# Nanobody design against a DUF4936 family protein

The target is a DUF4936 family protein from Pseudomonadota.

Target sequence: MTDLYVYYRVARPRLTEARAAAAAVLDTMAASSGVTGTLHQRADDALTWMEVYRNIPDADPFLVTLDAAVDAAGLMACLDGERHVERFILCA

Starting nanobody, numbered sequentially along the chain: QVQLVESGGRLVQTGGSLRLSCAASGDTFSTIAMGWFRQAPGKEREFVAAIMWSDGSTYYADSVAGRFTISRDNAKNTVALQMNSLKPEDTAIYYCAAYLRTRSGGLKKYWGQGTQVTVSS

This is the structural model for those sequences.
């Protein structure tokens, strides 16, 4: 089981578009994988967002389909800088 | 690390079929999936299909589901895209992609040079 933490900064002029794109990504991943993600903003910076996906059974197909969902939603065009993905597993 | 060479793009008529091929070379141990993207004139590159290297699971964009089939040949390190019921809106440069796991545990995509598919009325 893997948890994914995906974070990036939204370009302020694209904030409405970014919100719609991120929602579409979360919806697509819930429909395709059954993993319901959540969208968070940094408490001290409303333009820094984190998507959290928990309890992923097989991270590799999830990562590939997530890349496709991000591309289909046009999320990258809404960002200021890079999108970061970090994989975690529960400590034994 | 992985080098990708596409082939098979050509002019076909609406309703026709076409098979694209992509040969992968280099370090295939780090490759977790391969796929196809396409870029029509004046549009952004879009996802078409992917196949997982380990178990052969397939994924398709809604616009091509039911018409296109991605397959692999592990012995030849190739993937193919069978395109049936072609439409003018399928006209694009088709790019092969390989997904590799990075040292940090994320993914990196590598691209081929592309092959032109043109679907005439």
């Amino acid at each position: 089981m893997t948890d994914l933490y995906v974070y990036y900064r939204v370009a302020r002029p694209r904030l409405t578009e970014a919100r719609a794109a991120a929602a579409a990504v979360l919806d697509t991943m819930a429909a395709s994988s059954g993993v319901t993600g959540t969208l968070h903003q940094r408490a001290d910076d409303a333009l820094t967002w984190m998507e959290v996906y928990r309890n992923i059974p097989d991270a590799d197909p999830f990562l590939v389909t997530l890349d496709a969902a991000v591309d289909a939603a046009g999320l990258m065009a809404c960002l200021d800088g890079e999108r970061h993905v970090e994989r975690f597993i529960l400590c034994a | 690390q992985v080098q990708l060479v596409e082939s098979g793009g050509r002019l076909v008529q609406t309703g026709g079929s076409l098979r694209l091929s992509c040969a992968a070379s280099g370090d295939t141990f780090s490759t977790i999936a391969m796929g196809w993207f396409r870029q029509a004139p004046g549009k952004e590159r879009e996802f078409v299909a992917a196949i997982m290297w380990s178990d052969g699971s397939t994924y398709y964009a809604d616009s091509v589901a039911g018409r296109f089939t991605i397959s692999r040949d592990n012995a030849k390190n190739t993937v193919a895209l069978q395109m049936n019921s072609l439409k003018p809106e399928d006209t694009a440069i088709y790019y092969c992609a390989a997904y590799l796991r990075t040292r940090s545990g994320g993914l990196k995509k590598y691209w081929g040079q592309g092959t032109q598919v043109t679907v005439s009325s």

Every structure and change in binding described here is a prediction, and none has been measured.

## The binder's CDR1 and CDR3 loops

Round 1 makes two swaps in the binder, I32N/K109N, and the pair is predicted to reduce affinity sharply. In the starting design, I32 rests against target D60, and K109 forms a salt bridge with target D67. The asparagines remove both a hydrophobic surface and a positive charge, and the variant cannot be placed reliably on the target. This round does not separate the two effects. The starting design remains the template, the best design so far and the one on which new swaps are made.

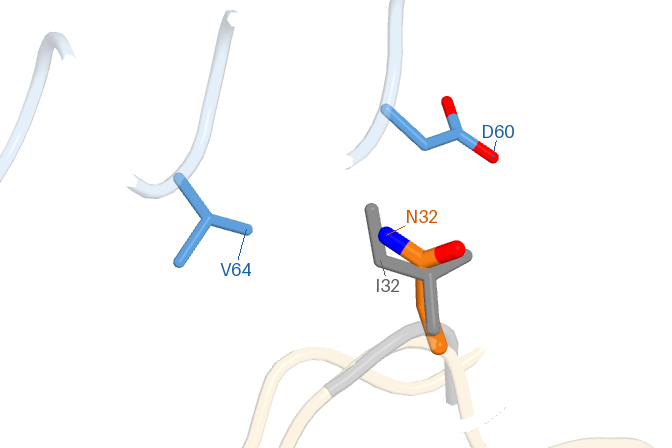
I32N near target D60 and V64, with the variant laid onto the earlier design's pose, the old side chain in gray, the new one in orange and target residues in blue. Dashes in these pictures mark polar contacts in a single prediction; the text counts only contacts that most of the models share.

In round 2, variant L107E is modelled as a severely compromised binder. The CDR3 leucine lies against target L63 and V64, whereas the glutamate variant has no dependable binding pose. The likely cost is that of burying a charge on a hydrophobic stretch of helix. Leucine stays.

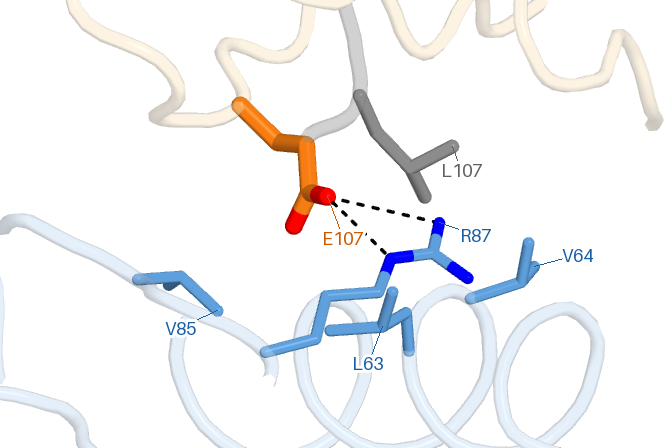
L107E with target L63, V64, V85 and R87.

S104T, in round 3, is expected to be neutral for binding relative to the template. The CDR3 serine has no consistent partner. Threonine hydrogen-bonds to the backbone of target V85, leans on E86 and makes a backbone-to-backbone hydrogen bond with R87. These added contacts along the target's strand bring no clear benefit here, and the swap is not kept.

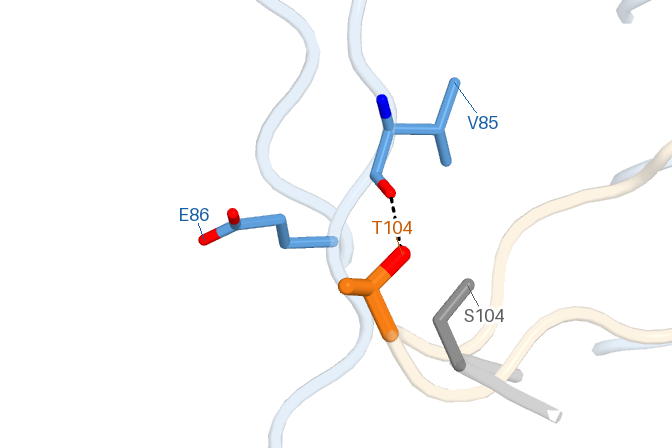
S104T beside target V85 and E86.

Round 4 tests R101L, and predicted binding holds. The CDR3 arginine forms a salt bridge with target D60 but also sits near the positive charge of target R87. Leucine only grazes those two, while binder F37 picks up contact with target D71. Losing an attraction and a repulsion together may roughly cancel out. The template keeps arginine.

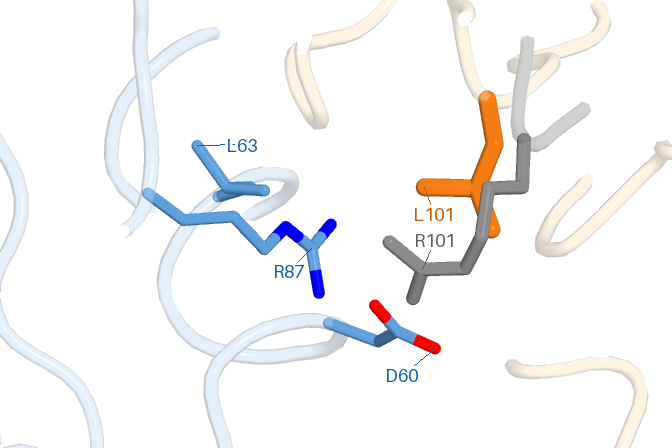
R101L with target D60, L63 and R87.

## Around the target's helix

As a result of M52V/S104T in round 5, predicted affinity rises. Valine in CDR2 meets the same target residues as methionine did: D60, P61 and V64. T104 again adds contacts with target V85, E86 and R87, while binder Y99 loses its hydrogen bond to target D67. Since S104T alone is neutral, the gain probably needs the valine, by itself or together with the threonine. A short, rigid side chain may fit this space more easily. Both swaps enter the template.

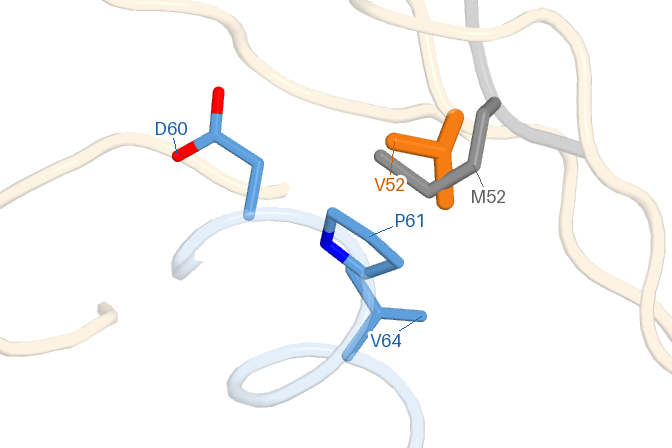
M52V facing target D60, P61 and V64.

For the binder in complex with the target, L107F in round 6 is computed to enhance affinity. In this template, leucine touches target L63 and D67, and phenylalanine keeps both partners. Elsewhere, binder F47 gains contact with target D71, and binder Y99 recovers its hydrogen bond to D67. The broader ring may seat the binder better on the helix, consistent with a hydrophobic site that rejects glutamate. F107 is carried forward.

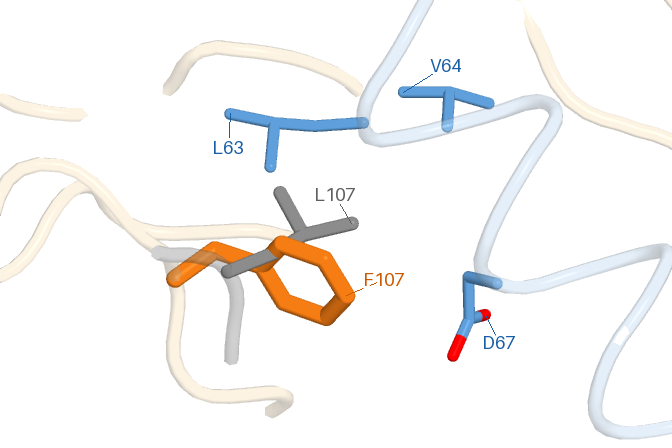
L107F with target L63, V64 and D67.

Variant Y99N, in round 7, behaves as a much poorer binder in the prediction. The CDR3 tyrosine both lies against target D67 and hydrogen-bonds to it; with asparagine, no trustworthy complex emerges. Asparagine can also donate a hydrogen bond, but it probably lacks the reach and surface of the ring. The template is unchanged.

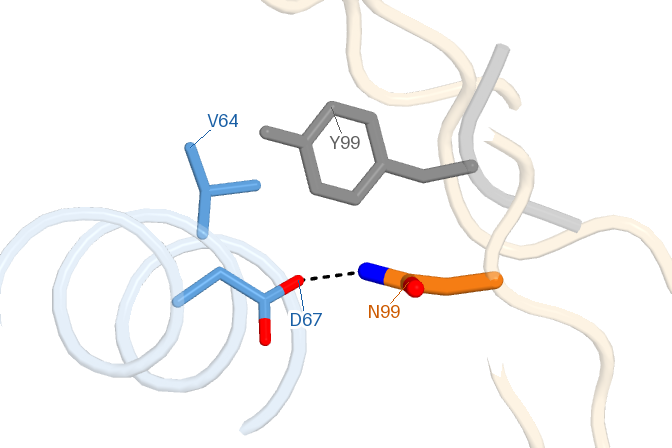
Y99N near target V64 and D67.

A33L, in round 8, is predicted to be strongly detrimental to binding. The CDR1 alanine just brushes target V64, and the leucine variant has no well-defined position on the target. A light contact need not mean spare room: leucine may crowd the helix or neighbouring binder side chains. Alanine is retained.

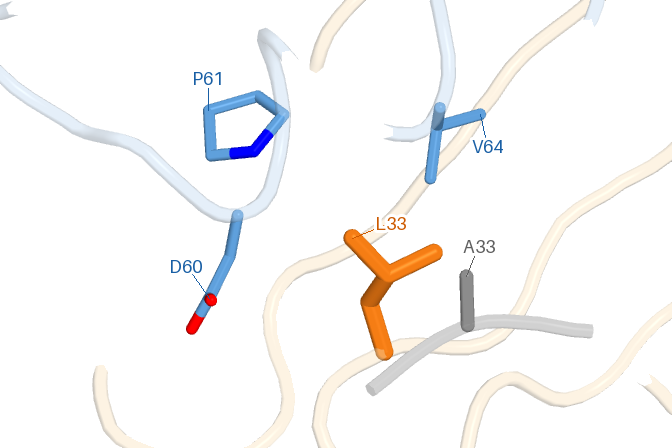
A33L with target D60, P61 and V64.

Round 9 brings Y59L, and modelled binding improves. Both the old and new CDR2 side chains sit against target T65, and binder Y99 now also reaches target V64. The aromatic ring appears dispensable, and a smaller residue may let the helix settle more closely against the rest of the binder. L59 joins the template.

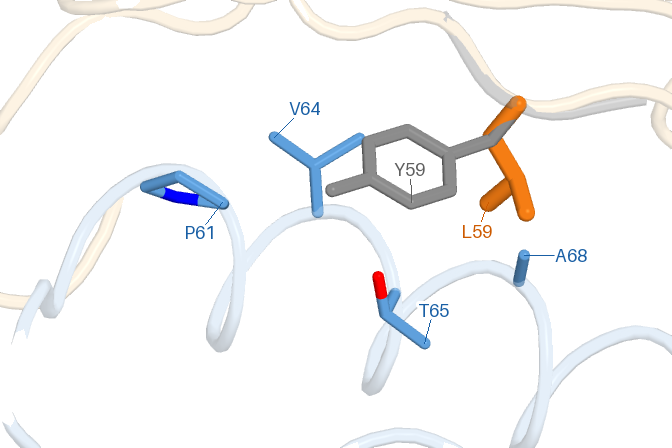
Y59L alongside target P61, V64, T65 and A68.

With Y99K in round 10, much predicted affinity is lost. Tyrosine contacts target V64 and D67 and hydrogen-bonds to the latter; lysine forms a salt bridge with D67 but leaves V64. Binder F37 gains contact with target D71, while binder F47 loses its backbone hydrogen bond there and T104 lets go of target V85 and E86. A complementary charge seems a poor substitute for the ring's shape, so Y99 stays.

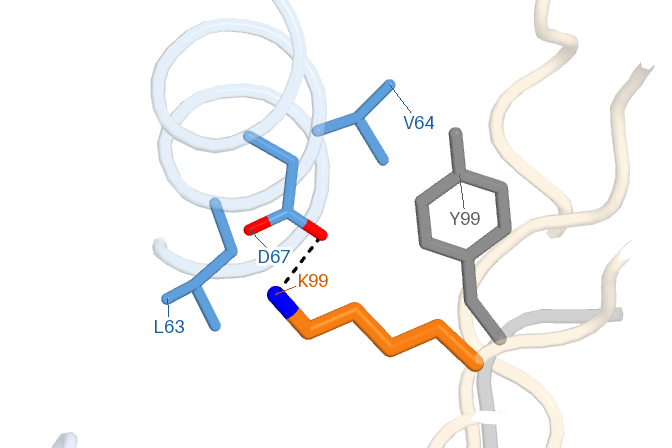
Y99K with target L63, V64 and D67.

In round 11, V52L is a strongly affinity-reducing change in the computed complex. Leucine keeps valine's contacts with target D60 and P61 but misses V64. Binder L59 now touches that target valine, and binder F47 loses its packing against target D71. Hydrophobicity alone is evidently not enough. Leucine branches farther from the backbone than valine and is less pliable than methionine, which may make it awkward here. The template keeps V52.

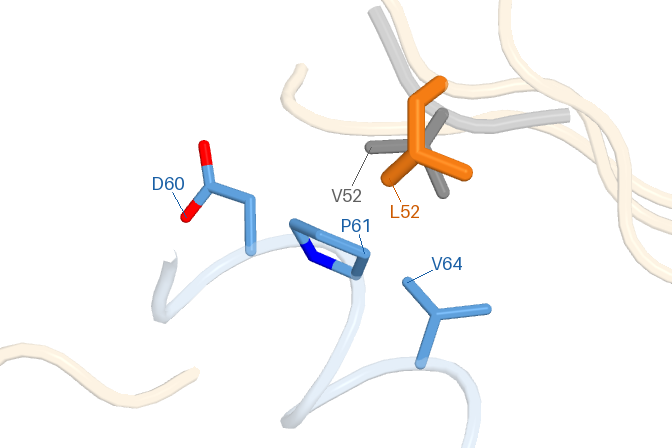
V52L facing target D60, P61 and V64.

## The target's strand and the neighbouring helix

Variant G105D, in round 12, is modelled as a weaker binder. The CDR3 glycine only skims target L63 and R87. Aspartate lies against R87, but binder T104 loses its hydrogen bonds to the backbone of target V85 and R87. Although the charges look complementary, the loop may need glycine's flexibility to line up with the strand. The swap is dropped.

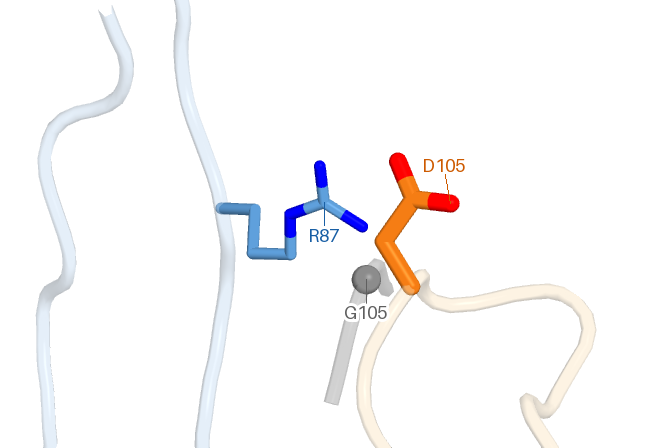
G105D beside target R87.

L59T, in round 13, is expected to benefit binding relative to the template. Leucine rests on target T65, whereas threonine makes only glancing contact with target V64, T65 and A68. The contacts do not explain the gain, though the progression from tyrosine through leucine to threonine suggests that less bulk suits this position. T59 is adopted.

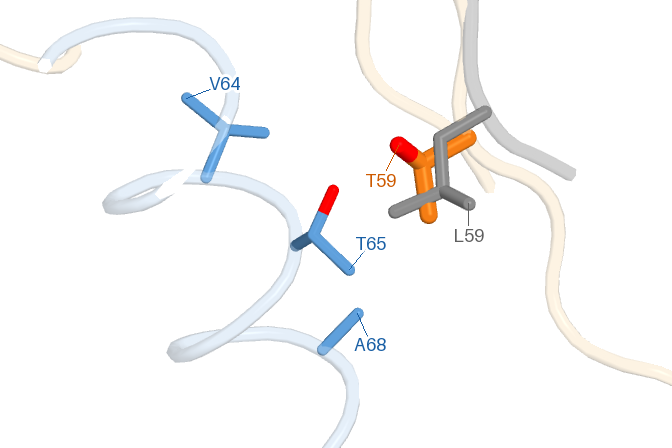
L59T with target V64, T65 and A68.

Round 14 concerns T104L, and computed binding stays about level. Leucine gives up threonine's hydrogen bond to target V85 but preserves the contact with E86 and the backbone pairing with R87. The hydroxyl therefore seems dispensable, or else the larger hydrophobic surface makes up for it. Threonine remains in the template.

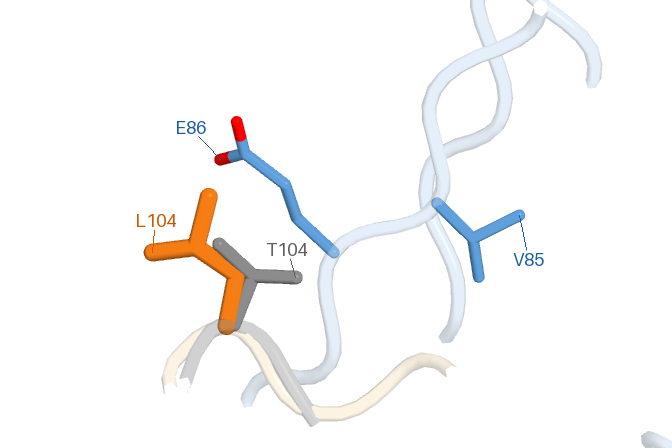
T104L beside target V85 and E86.

As a result of K109N in round 15, predicted affinity falls steeply. Lysine lies along target D67 and forms a salt bridge with it; the shorter, uncharged asparagine leaves the binder's placement uncertain. The charge pair is probably an anchor. This swap could account for the outcome of round 1, which leaves the effect of I32N unknown. K109 is kept.

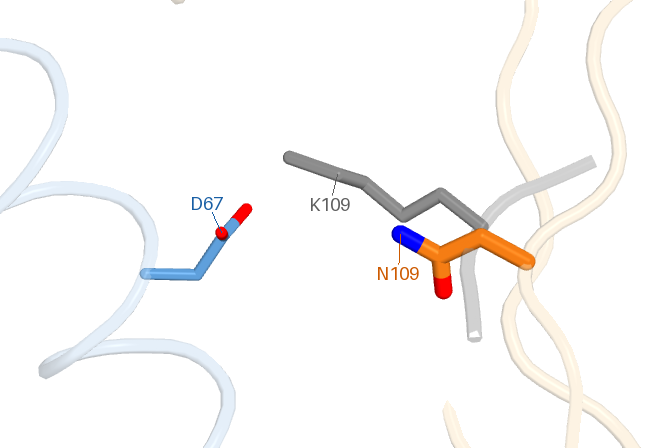
K109N near target D67, with the variant laid onto the earlier design's pose.

In round 16, the S57N/R101K pair lowers the modelled affinity. In CDR2, asparagine makes fuller contact with target P61 than serine does. In CDR3, lysine loses arginine's salt bridge to target D60 yet stays near the like charge of target R87, while binder G105 gains a backbone hydrogen bond to R87. Keeping the repulsion without the attraction is a plausible cause, but neither swap is tested alone. Neither is carried forward.

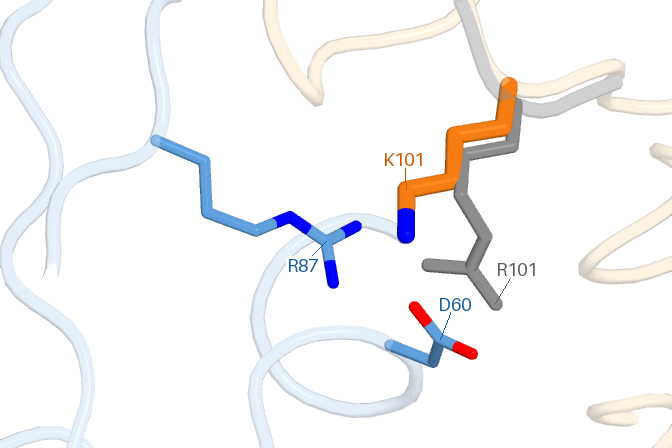
R101K with target D60 and R87.

Variant G106F, in round 17, is predicted to be a far weaker binder. The CDR3 glycine has only faint contact with target L63 and V85. Phenylalanine meets target E86, and binder F107 gains contact with V85, but T104 loses its hold on target V85, E86 and R87. The added bulk appears to pull the loop out of alignment with the strand. Glycine stays.

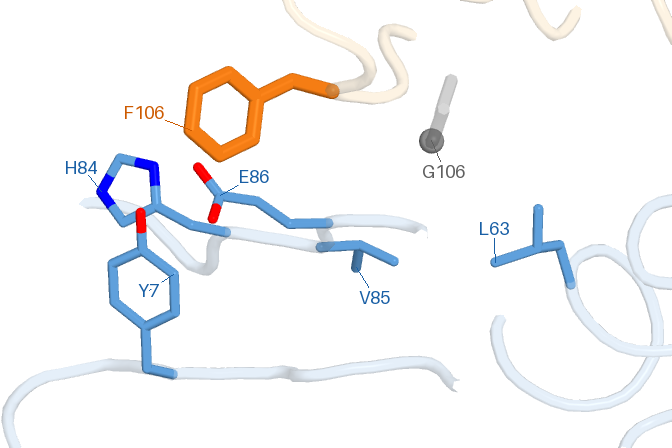
G106F among target Y7, L63, H84, V85 and E86.

## The whole interface

The best design overall is the template from round 13, carrying M52V/Y59T/S104T/L107F. It is predicted to bind far better than the starting nanobody, and its interface is modelled with confidence.

Final sequence: QVQLVESGGRLVQTGGSLRLSCAASGDTFSTIAMGWFRQAPGKEREFVAAIVWSDGSTTYADSVAGRFTISRDNAKNTVALQMNSLKPEDTAIYYCAAYLRTRTGGFKKYWGQGTQVTVSS

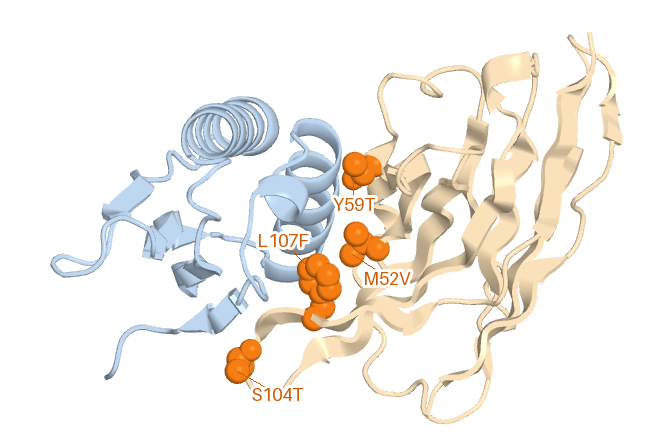
The final complex, with the target in pale blue, the binder in pale orange and the side chains that differ from the start as orange spheres.

The predictions favor a binder that covers the target's helix from D60 to D71, matching its hydrophobic middle and its acidic side chains. At target D67, they favor a lysine at binder position 109 for the salt bridge and a tyrosine at 99 for ring contact and a hydrogen bond. Binder position 107 needs a hydrophobic side chain against target L63, with phenylalanine the best of those tried. Binder I32 meets target D60 and framework F47 meets target A68 and D71, though neither is tested alone.

Elsewhere along the helix, compact binder residues fare best: alanine at 33, valine at 52 and threonine at 59. Binder position 101, between opposite target charges, accepts arginine or, in the starting design, leucine. Against target V85 to R87, the predictions favor backbone pairing from binder position 104, which can be threonine or leucine, followed by glycines at 105 and 106.

The binder changes to avoid, on these predictions, are an acid at 107, loss of the charge at 109 or the ring at 99, leucine at 33 or 52, and side chains at 105 or 106 that disturb the strand pairing. A new contact, even a salt bridge, is not expected to help if it unseats the contacts around it.